# Substitutions in a nanobody against a Nocardia VCBS repeat-containing protein

The nanobody covered a patch of strands and neighbouring loops on a VCBS repeat-containing protein from Nocardia, a surface where hydrophobic side chains lay among charged and polar ones. All structures and binding changes described here were computed, not measured in the lab.

The target, possibly one domain of the full protein: MVDPKELPAGPSAETVVAVGGWSARYARVLAIAGNGQHAFALVDTNGDGVEVDIDELFRDHDGRWLPGMSSGAGGSLVPAGHDAVCSVGYGEDWDGLRYAYGRGDRPGPGQVRVGGQRIAVTVEESGWWVWVRP

The starting nanobody, numbered sequentially rather than by an antibody scheme: QVQLVESGGGLVQAGGSLRLSCAASGYTSSIKSMGWYRQAPGKERELVAGINRNGDRTYYADSVKGRFTISRDNAKNTVYLQMNSLKPEDTAVYYCAAIVKDGGYYLYWGQGTQVTVSS

Predicted structure:
């Protein structure tokens, strides 16, 4: 039994692809954020950079990640803004769990204002970030 | 604090139908979304269908669209899965799942019910 404090807060990219049933060859996971029990992942489903999906995952008692029941929230158009870190979209799942996603100029920590709230994010190597309410 | 009990599984010929039920008990006022997952031997557990609290939003895996229907009766705290035009590929243990909001969001499982579709 792995100590729960030692488990990653979110799934790996490989797990996201497997759980979502995406093509291992063509799909690209752009960003992942988890809070230990729930996660959201931003997936470029065919690798063309145009259609992006946001996947919800839940962790069961054994630490395995499973698809969430409100998966398929969908992506938004990329903003034309000039900010170093910006929101592209935000929402909540069927049960009210809030999430957000967006862009950044370079990988690493950043902050963004979403719906009047300042949140801390980490821009991935893809230039994308995802956030889930802790 | 929440218990889920599935029923309605069994052995059926290909092309047949089954109706699964999942009765919830305990602190049922905190139950939000409910759904059905399935797991065949040697495979990962997969989401089959989901339904939100109010019943006005549903999700179906592509493999079951047009054949399966999820519904719920909140007065009975019960979720149903009507499975029509069953195929051998539908053979699996079917698990009821519920999201319960009680300070946080928690995923609860039933014990599972076996569905076997013979050719």
């Amino acid at each position: 039994m792995v100590d729960p404090k030692e488990l990653p807060a979110g799934p790996s990219a490989e797990t996201v692809v497997a759980v979502g049933g995406w093509s291992a060859r063509y799909a690209r996971v752009l960003a992942i954020a988890g809070n230990g029990q729930h996660a959201f992942a931003l997936v470029d489903t065919n690798g063309d950079g145009v259609e992006v999906d946001i996947d919800e995952l839940f962790r069961d008692h054994d630490g395995r990640w499973l698809p969430g029941m409100s998966s398929g929230a969908g992506g938004s158009l990329v903003p034309a803004g000039h900010d170093a870190v910006c929101s592209v979209g935000y929402g909540e799942d069927w049960d009210g769990l809030r999430y957000a996603y967006g862009r950044g100029d370079r990988p690493g920590p950043g902050q963004v204002r979403v719906g009047g709230q300042r949140i801390a994010v980490t821009v991935e190597e893809s230039g994308w970030w995802v956030w889930v309410r802790p | 604090q929440v218990q889920l009990v599935e029923s309605g599984g069994g052995l059926v010929q290909a092309g047949g139908s089954l109706r699964l039920s999942c009765a919830a008990s305990g602190y049922t006022s905190s139950i939000k979304s409910m759904g059905w997952y399935r797991q065949a031997p040697g495979k990962e557990r997969e989401l089959v269908a989901g339904i939100n609290r109010n019943g006005d939003r549903t999700y179906y895996a592509d493999s079951v669209k047009g054949r399966f229907t999820i519904s719920r009766d909140n007065a009975k705290n019960t979720v149903y899965l009507q499975m029509n035009s069953l195929k051998p590929e539908d053979t699996a243990v079917y698990y009821c799942a519920a999201i319960v909001k009680d300070g946080g969001y928690y995923l609860y499982w039933g014990q599972g019910t076996q569905v076997t579709v013979s050719s």

On the target's strands, F58, L66, P67 and M69 formed a hydrophobic patch, covered by the binder's framework residues Y37, R45, L47 and W109 and by I99 and L107 of CDR3. An adjacent target loop presented W94 to CDR2 and D95 to CDR1 and CDR3. Each mutant was made from the running best, initially this starting design, and compared with it.

(1) Incorporating S33N/Y106S was predicted to reduce affinity. Binder S33, in CDR1, had hydrogen-bonded to target D95 through both backbone and side chain, while Y106, in CDR3, only grazed target Q37. The longer asparagine may have fitted poorly beside the aspartate, but the mutant could not be placed reliably on the target, so its contacts were unknown.

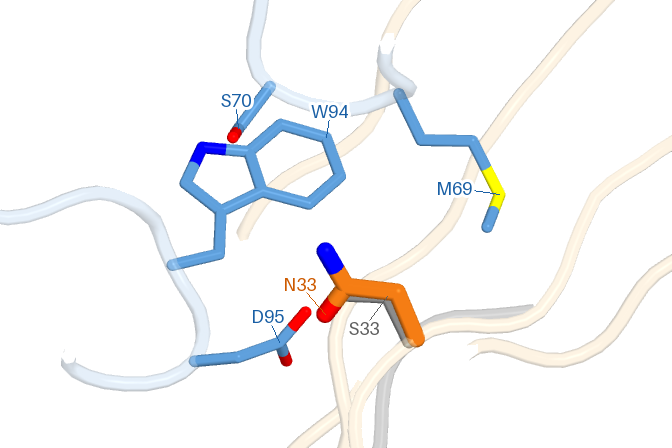
Binder S33N overlaid on the earlier pose near target M69, S70, W94 and D95, with the old side chain gray, the new one orange and target residues blue. In every panel, a dashed line is a polar contact in that particular model; the text follows the consensus of the predictions, so the two can differ.

(2) Versus the running best, the M34F/R57H mutant was predicted to be the weaker binder. R57, in CDR2, had rested against target W94, and M34, in CDR1, had hardly reached target M69. No dependable complex emerged. Histidine may have lacked arginine's reach along the indole ring, or phenylalanine may have disturbed the nanobody's own packing.

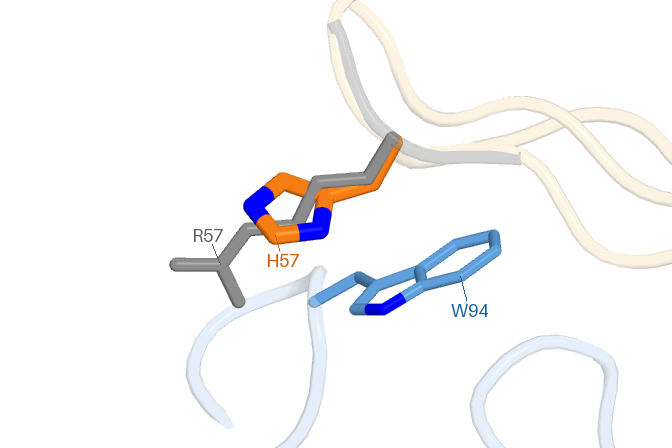
Binder R57H overlaid on the earlier pose beside target W94.

(3) I99N/Y105T was expected to weaken the complex with the target. In CDR3, I99 had contacted target F58, M69 and D95, while Y105 lay against target H38, D95 and L97 and hydrogen-bonded to the first two. The mutant's position was uncertain, but exchanging both residues for small polar ones plausibly cost hydrophobic contact.

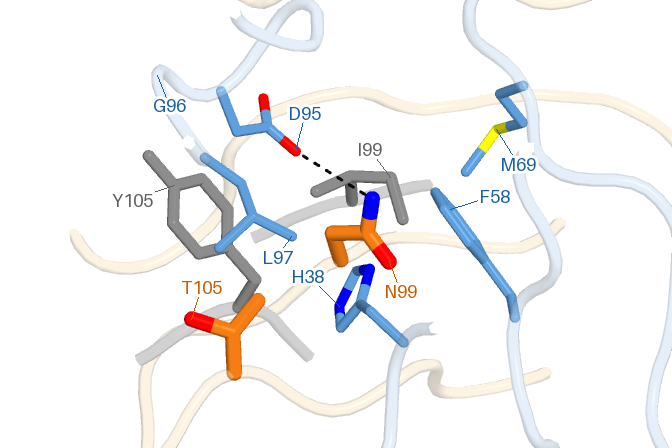
Binder I99N/Y105T with target H38, F58, M69, D95 and L97.

(4) Incorporating N52W/I99H lowered the predicted affinity. Binder N52, in CDR2, had packed against target W94, and binder I99 against the hydrophobic patch. Tryptophan may have crowded the first site, or the more polar histidine may have suited the second poorly. With two substitutions and no trustworthy placement, these explanations could not be separated.

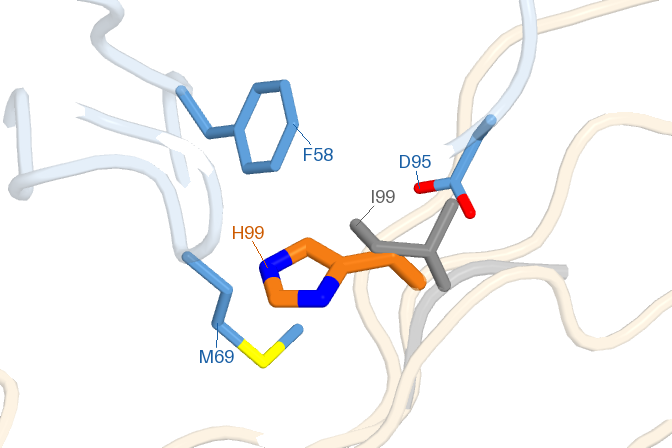
Binder I99H overlaid on the earlier pose near target F58, M69 and D95.

(5) Against the running best, the Y105F/Y106T mutant was modelled as the weaker binder. Phenylalanine kept the ring of binder Y105 but lacked the hydroxyl that had bonded to the backbone of target D95. Threonine removed the neighbouring ring near target Q37, and its branching might have altered CDR3's shape. The new contacts were unresolved, and either substitution could have been responsible.

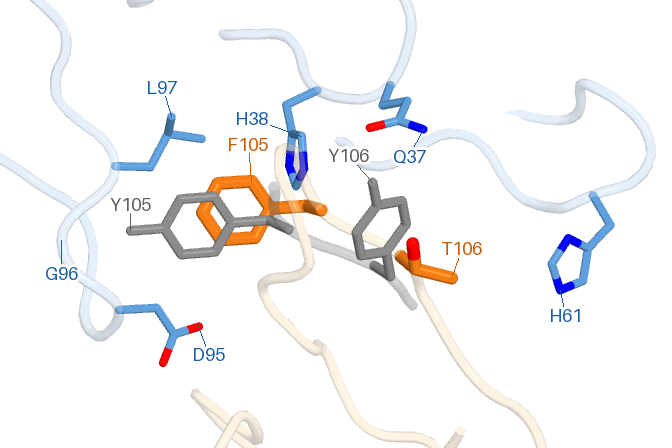
Binder Y105F/Y106T overlaid on the earlier pose near target Q37, H38, H61, D95 and L97.

(6) S33T/Y106E was expected to loosen the complex. Threonine retained a hydroxyl at binder position 33 but added a methyl group close to the hydrogen bonds with target D95. Glutamate replaced an aromatic ring with a charge near target Q37. No reliable arrangement was found, so crowding at the first site and loss of the ring at the second both remained possible causes.

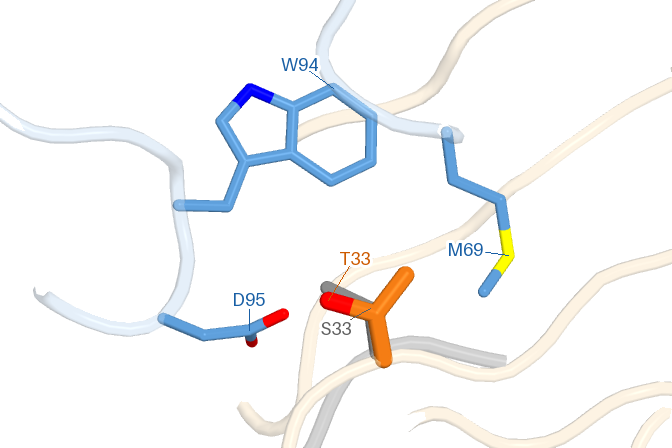
Binder S33T overlaid on the earlier pose near target M69, W94 and D95.

(7) Incorporating K32Y/S33N was computed to reduce affinity. Both CDR1 residues had contacted target D95, and the mutant gave up a positive charge and a small hydroxyl beside that acid. Its binding geometry was unclear. A second setback involving S33N suggested that serine suited this spot, although the substitution was never tested alone.

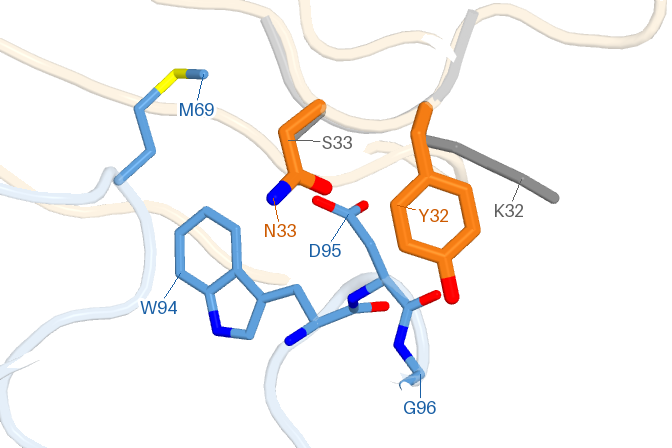
Binder K32Y/S33N overlaid on the earlier pose near target M69, W94, D95 and G96.

(8) Versus the running best, R57Y/T58D gave the weaker predicted binder. In CDR2, R57 had lain against target W94, which T58 merely brushed. Arginine can pair favourably with an aromatic face, so removing its positive charge and adding a negative one next door may have hurt. The modelled complex was too uncertain to confirm this.

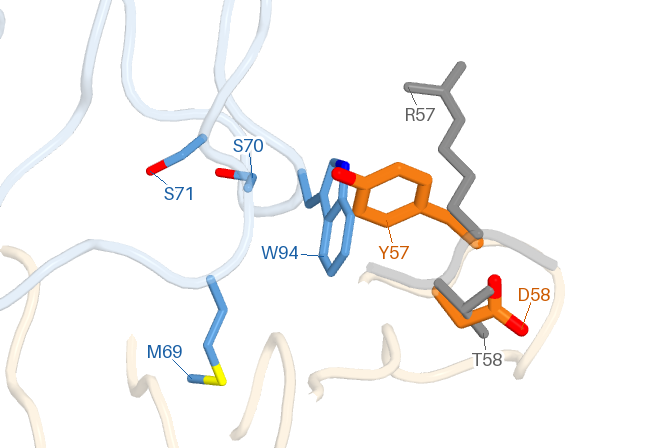
Binder R57Y/T58D overlaid on the earlier pose near target M69, S70, S71 and W94.

(9) S33K/I51L was expected to weaken the complex. Lysine offered a charge complementary to target D95, but was perhaps too long to reproduce serine's close hydrogen bonding. I51, in CDR2, had made only glancing contact with target W94, so leucine might have acted through the binder's internal packing. No credible placement supported either explanation, and the starting design remained the running best.

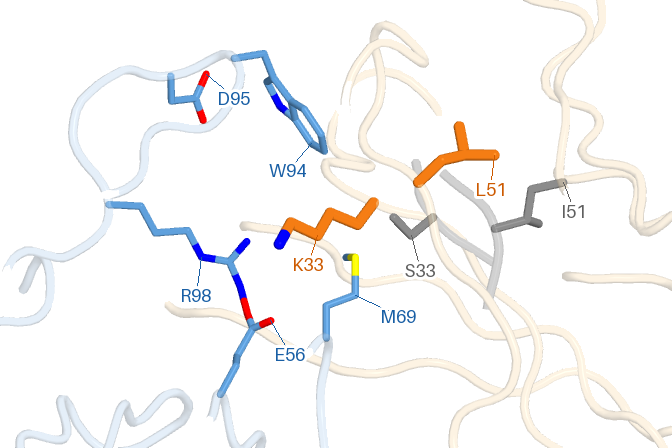
Binder S33K/I51L with target E56, M69, W94, D95 and R98.

(10) Incorporating Y59H/Y106F was predicted to boost affinity. In CDR2, H59 kept tyrosine's contact with target W94 and added target S71. In CDR3, F106 settled against target Q37, which tyrosine had only skimmed. Closer packing at these sites may have outweighed a lost contact between binder L47 and target P67, though neither substitution could be credited alone. Both were carried forward.

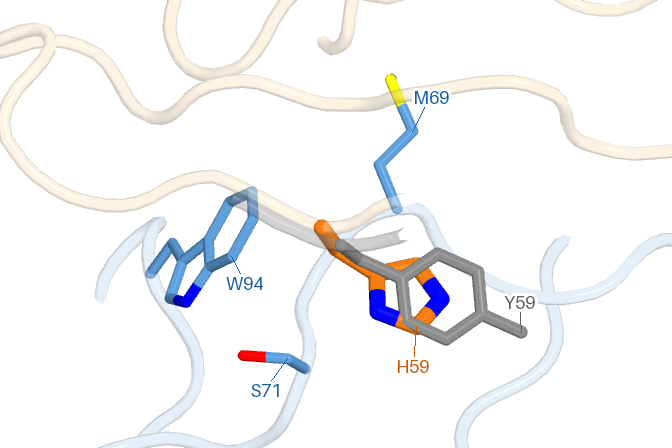
Binder Y59H with target M69, S71 and W94.

(11) Versus the new running best, the R53K/Y105E mutant was predicted to be a far weaker binder. Binder Y105 had by then been packing against target H38, F58 and L97, whereas R53, in CDR2, had no consistent target contact. The mutant lost an aromatic ring and could not be positioned with confidence, but the contacts did not establish why the drop was so large.

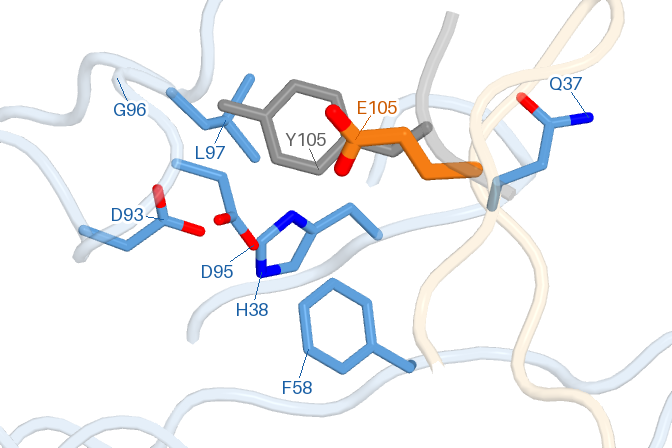
Binder Y105E with target Q37, H38, F58, D95 and L97.

(12) G35W/Y105E was expected to strengthen the complex greatly. In CDR1, G35 had scarcely met target M69, whereas W35 packed against target F58, M69 and W94. Binder E105 gave up tyrosine's packing and made a hydrogen bond from its backbone to target Q37. The nanobody shifted: its Y37, L47 and I99 left target M69, while Y37 gained packing with target P67, L47 reached target G68, and K32 bonded to the backbone of target D95. Since Y105E also appeared in the previous mutant, tryptophan filling a hydrophobic gap was the likelier source of the gain, although G35W was not tested alone. Both substitutions entered the running best.

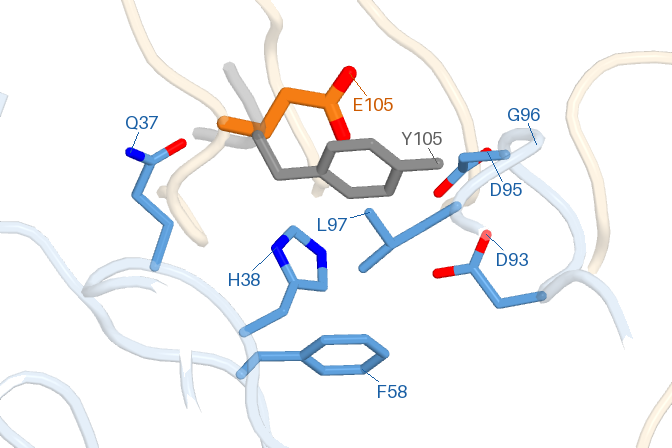
Binder Y105E with target Q37, H38, F58, D95 and L97.

(13) Incorporating R57L/L107Y was predicted to reduce affinity sharply. In the shifted complex, L107 of CDR3 had nestled against target F58, D60 and L66 and shared a backbone-to-backbone hydrogen bond with target R59. Tyrosine may have been too bulky there, while R57L removed the arginine lying on target W94. The mutant's own contacts could not be determined.

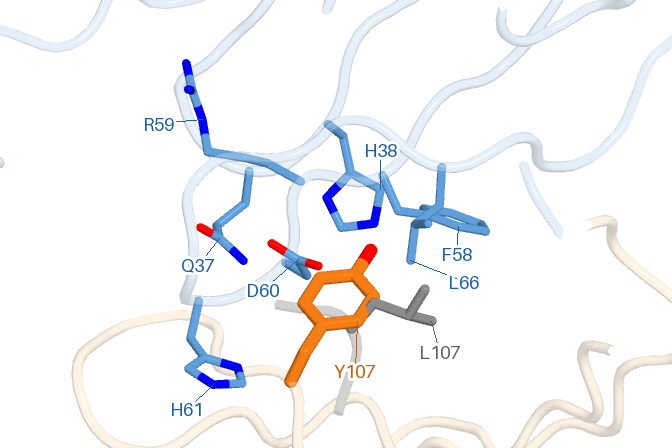
Binder L107Y with target F58, R59, D60, H61 and L66.

(14) Against the running best, the T58E/L107D mutant was modelled as a much weaker binder. Binder T58 had only fringed target W94, making the loss of leucine the easier change to interpret. Aspartate would have brought a negative charge against hydrophobic target F58 and L66 and acidic D60, although no reliable structure showed this.

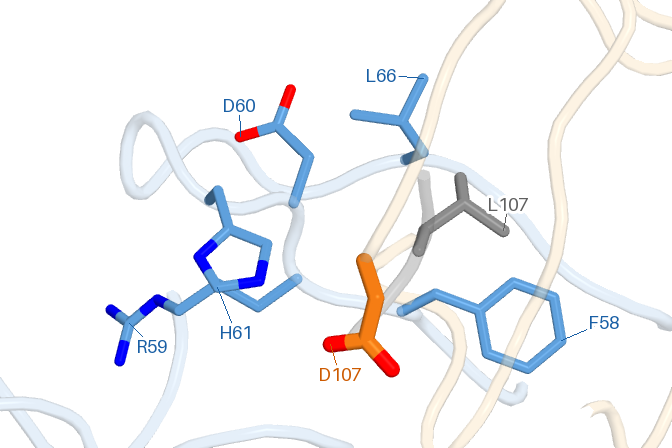
Binder L107D overlaid on the earlier pose near target F58, R59, D60, H61 and L66.

(15) G50I/I99S was expected to weaken the complex greatly. G50, in CDR2, had sat just within reach of target W94, and binder I99 had still contacted target F58. The resulting placement was doubtful, but isoleucine may have crowded the tryptophan while serine withdrew hydrophobic cover from the phenylalanine. Neither substitution was kept.

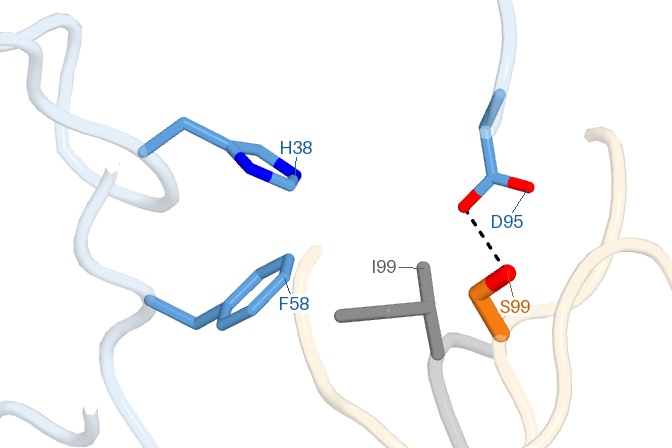
Binder I99S with target H38, F58 and D95.

The best design overall was mutant 12, carrying G35W/Y59H/Y105E/Y106F. It was predicted to bind far better than the start, with moderate confidence in the modelled interface.

Its sequence: QVQLVESGGGLVQAGGSLRLSCAASGYTSSIKSMWWYRQAPGKERELVAGINRNGDRTHYADSVKGRFTISRDNAKNTVYLQMNSLKPEDTAVYYCAAIVKDGGEFLYWGQGTQVTVSS

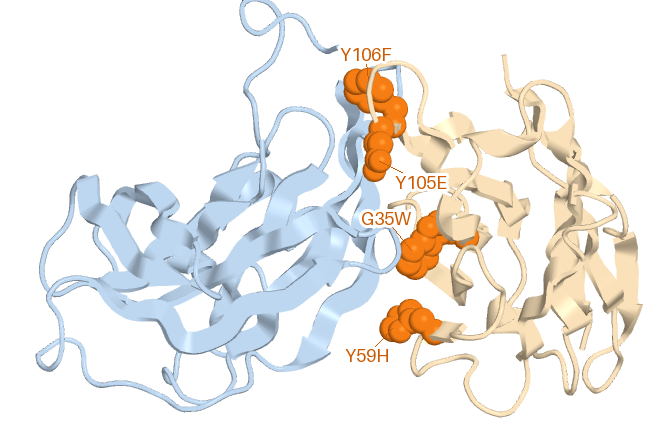
The whole final complex, with the target pale blue, the binder pale orange and the G35W/Y59H/Y105E/Y106F side chains as orange spheres.

The predictions favoured a binder that covered the target's hydrophobic patch and hydrogen-bonded around its rim. At the centre, a large aromatic at binder position 35 bridged target F58, M69 and W94, aliphatic I99 and L107 covered target F58, and framework Y37 and W109 covered target L66. At the loop, binder K32 and the small hydroxyl-bearing S33 held target D95, while binder N52, R57 and H59 met target W94. Along the other edge, aromatic binder F106 and Y108 lay against target H61, and binder position 105 could do without its ring when W35 was present. Because substitutions always came in pairs, the cautions were tentative: the predictions disfavoured larger residues at binder position 33, added bulk at 50 or 52, replacement of R57, polar residues at 99, and a charged or bulkier side chain at 107.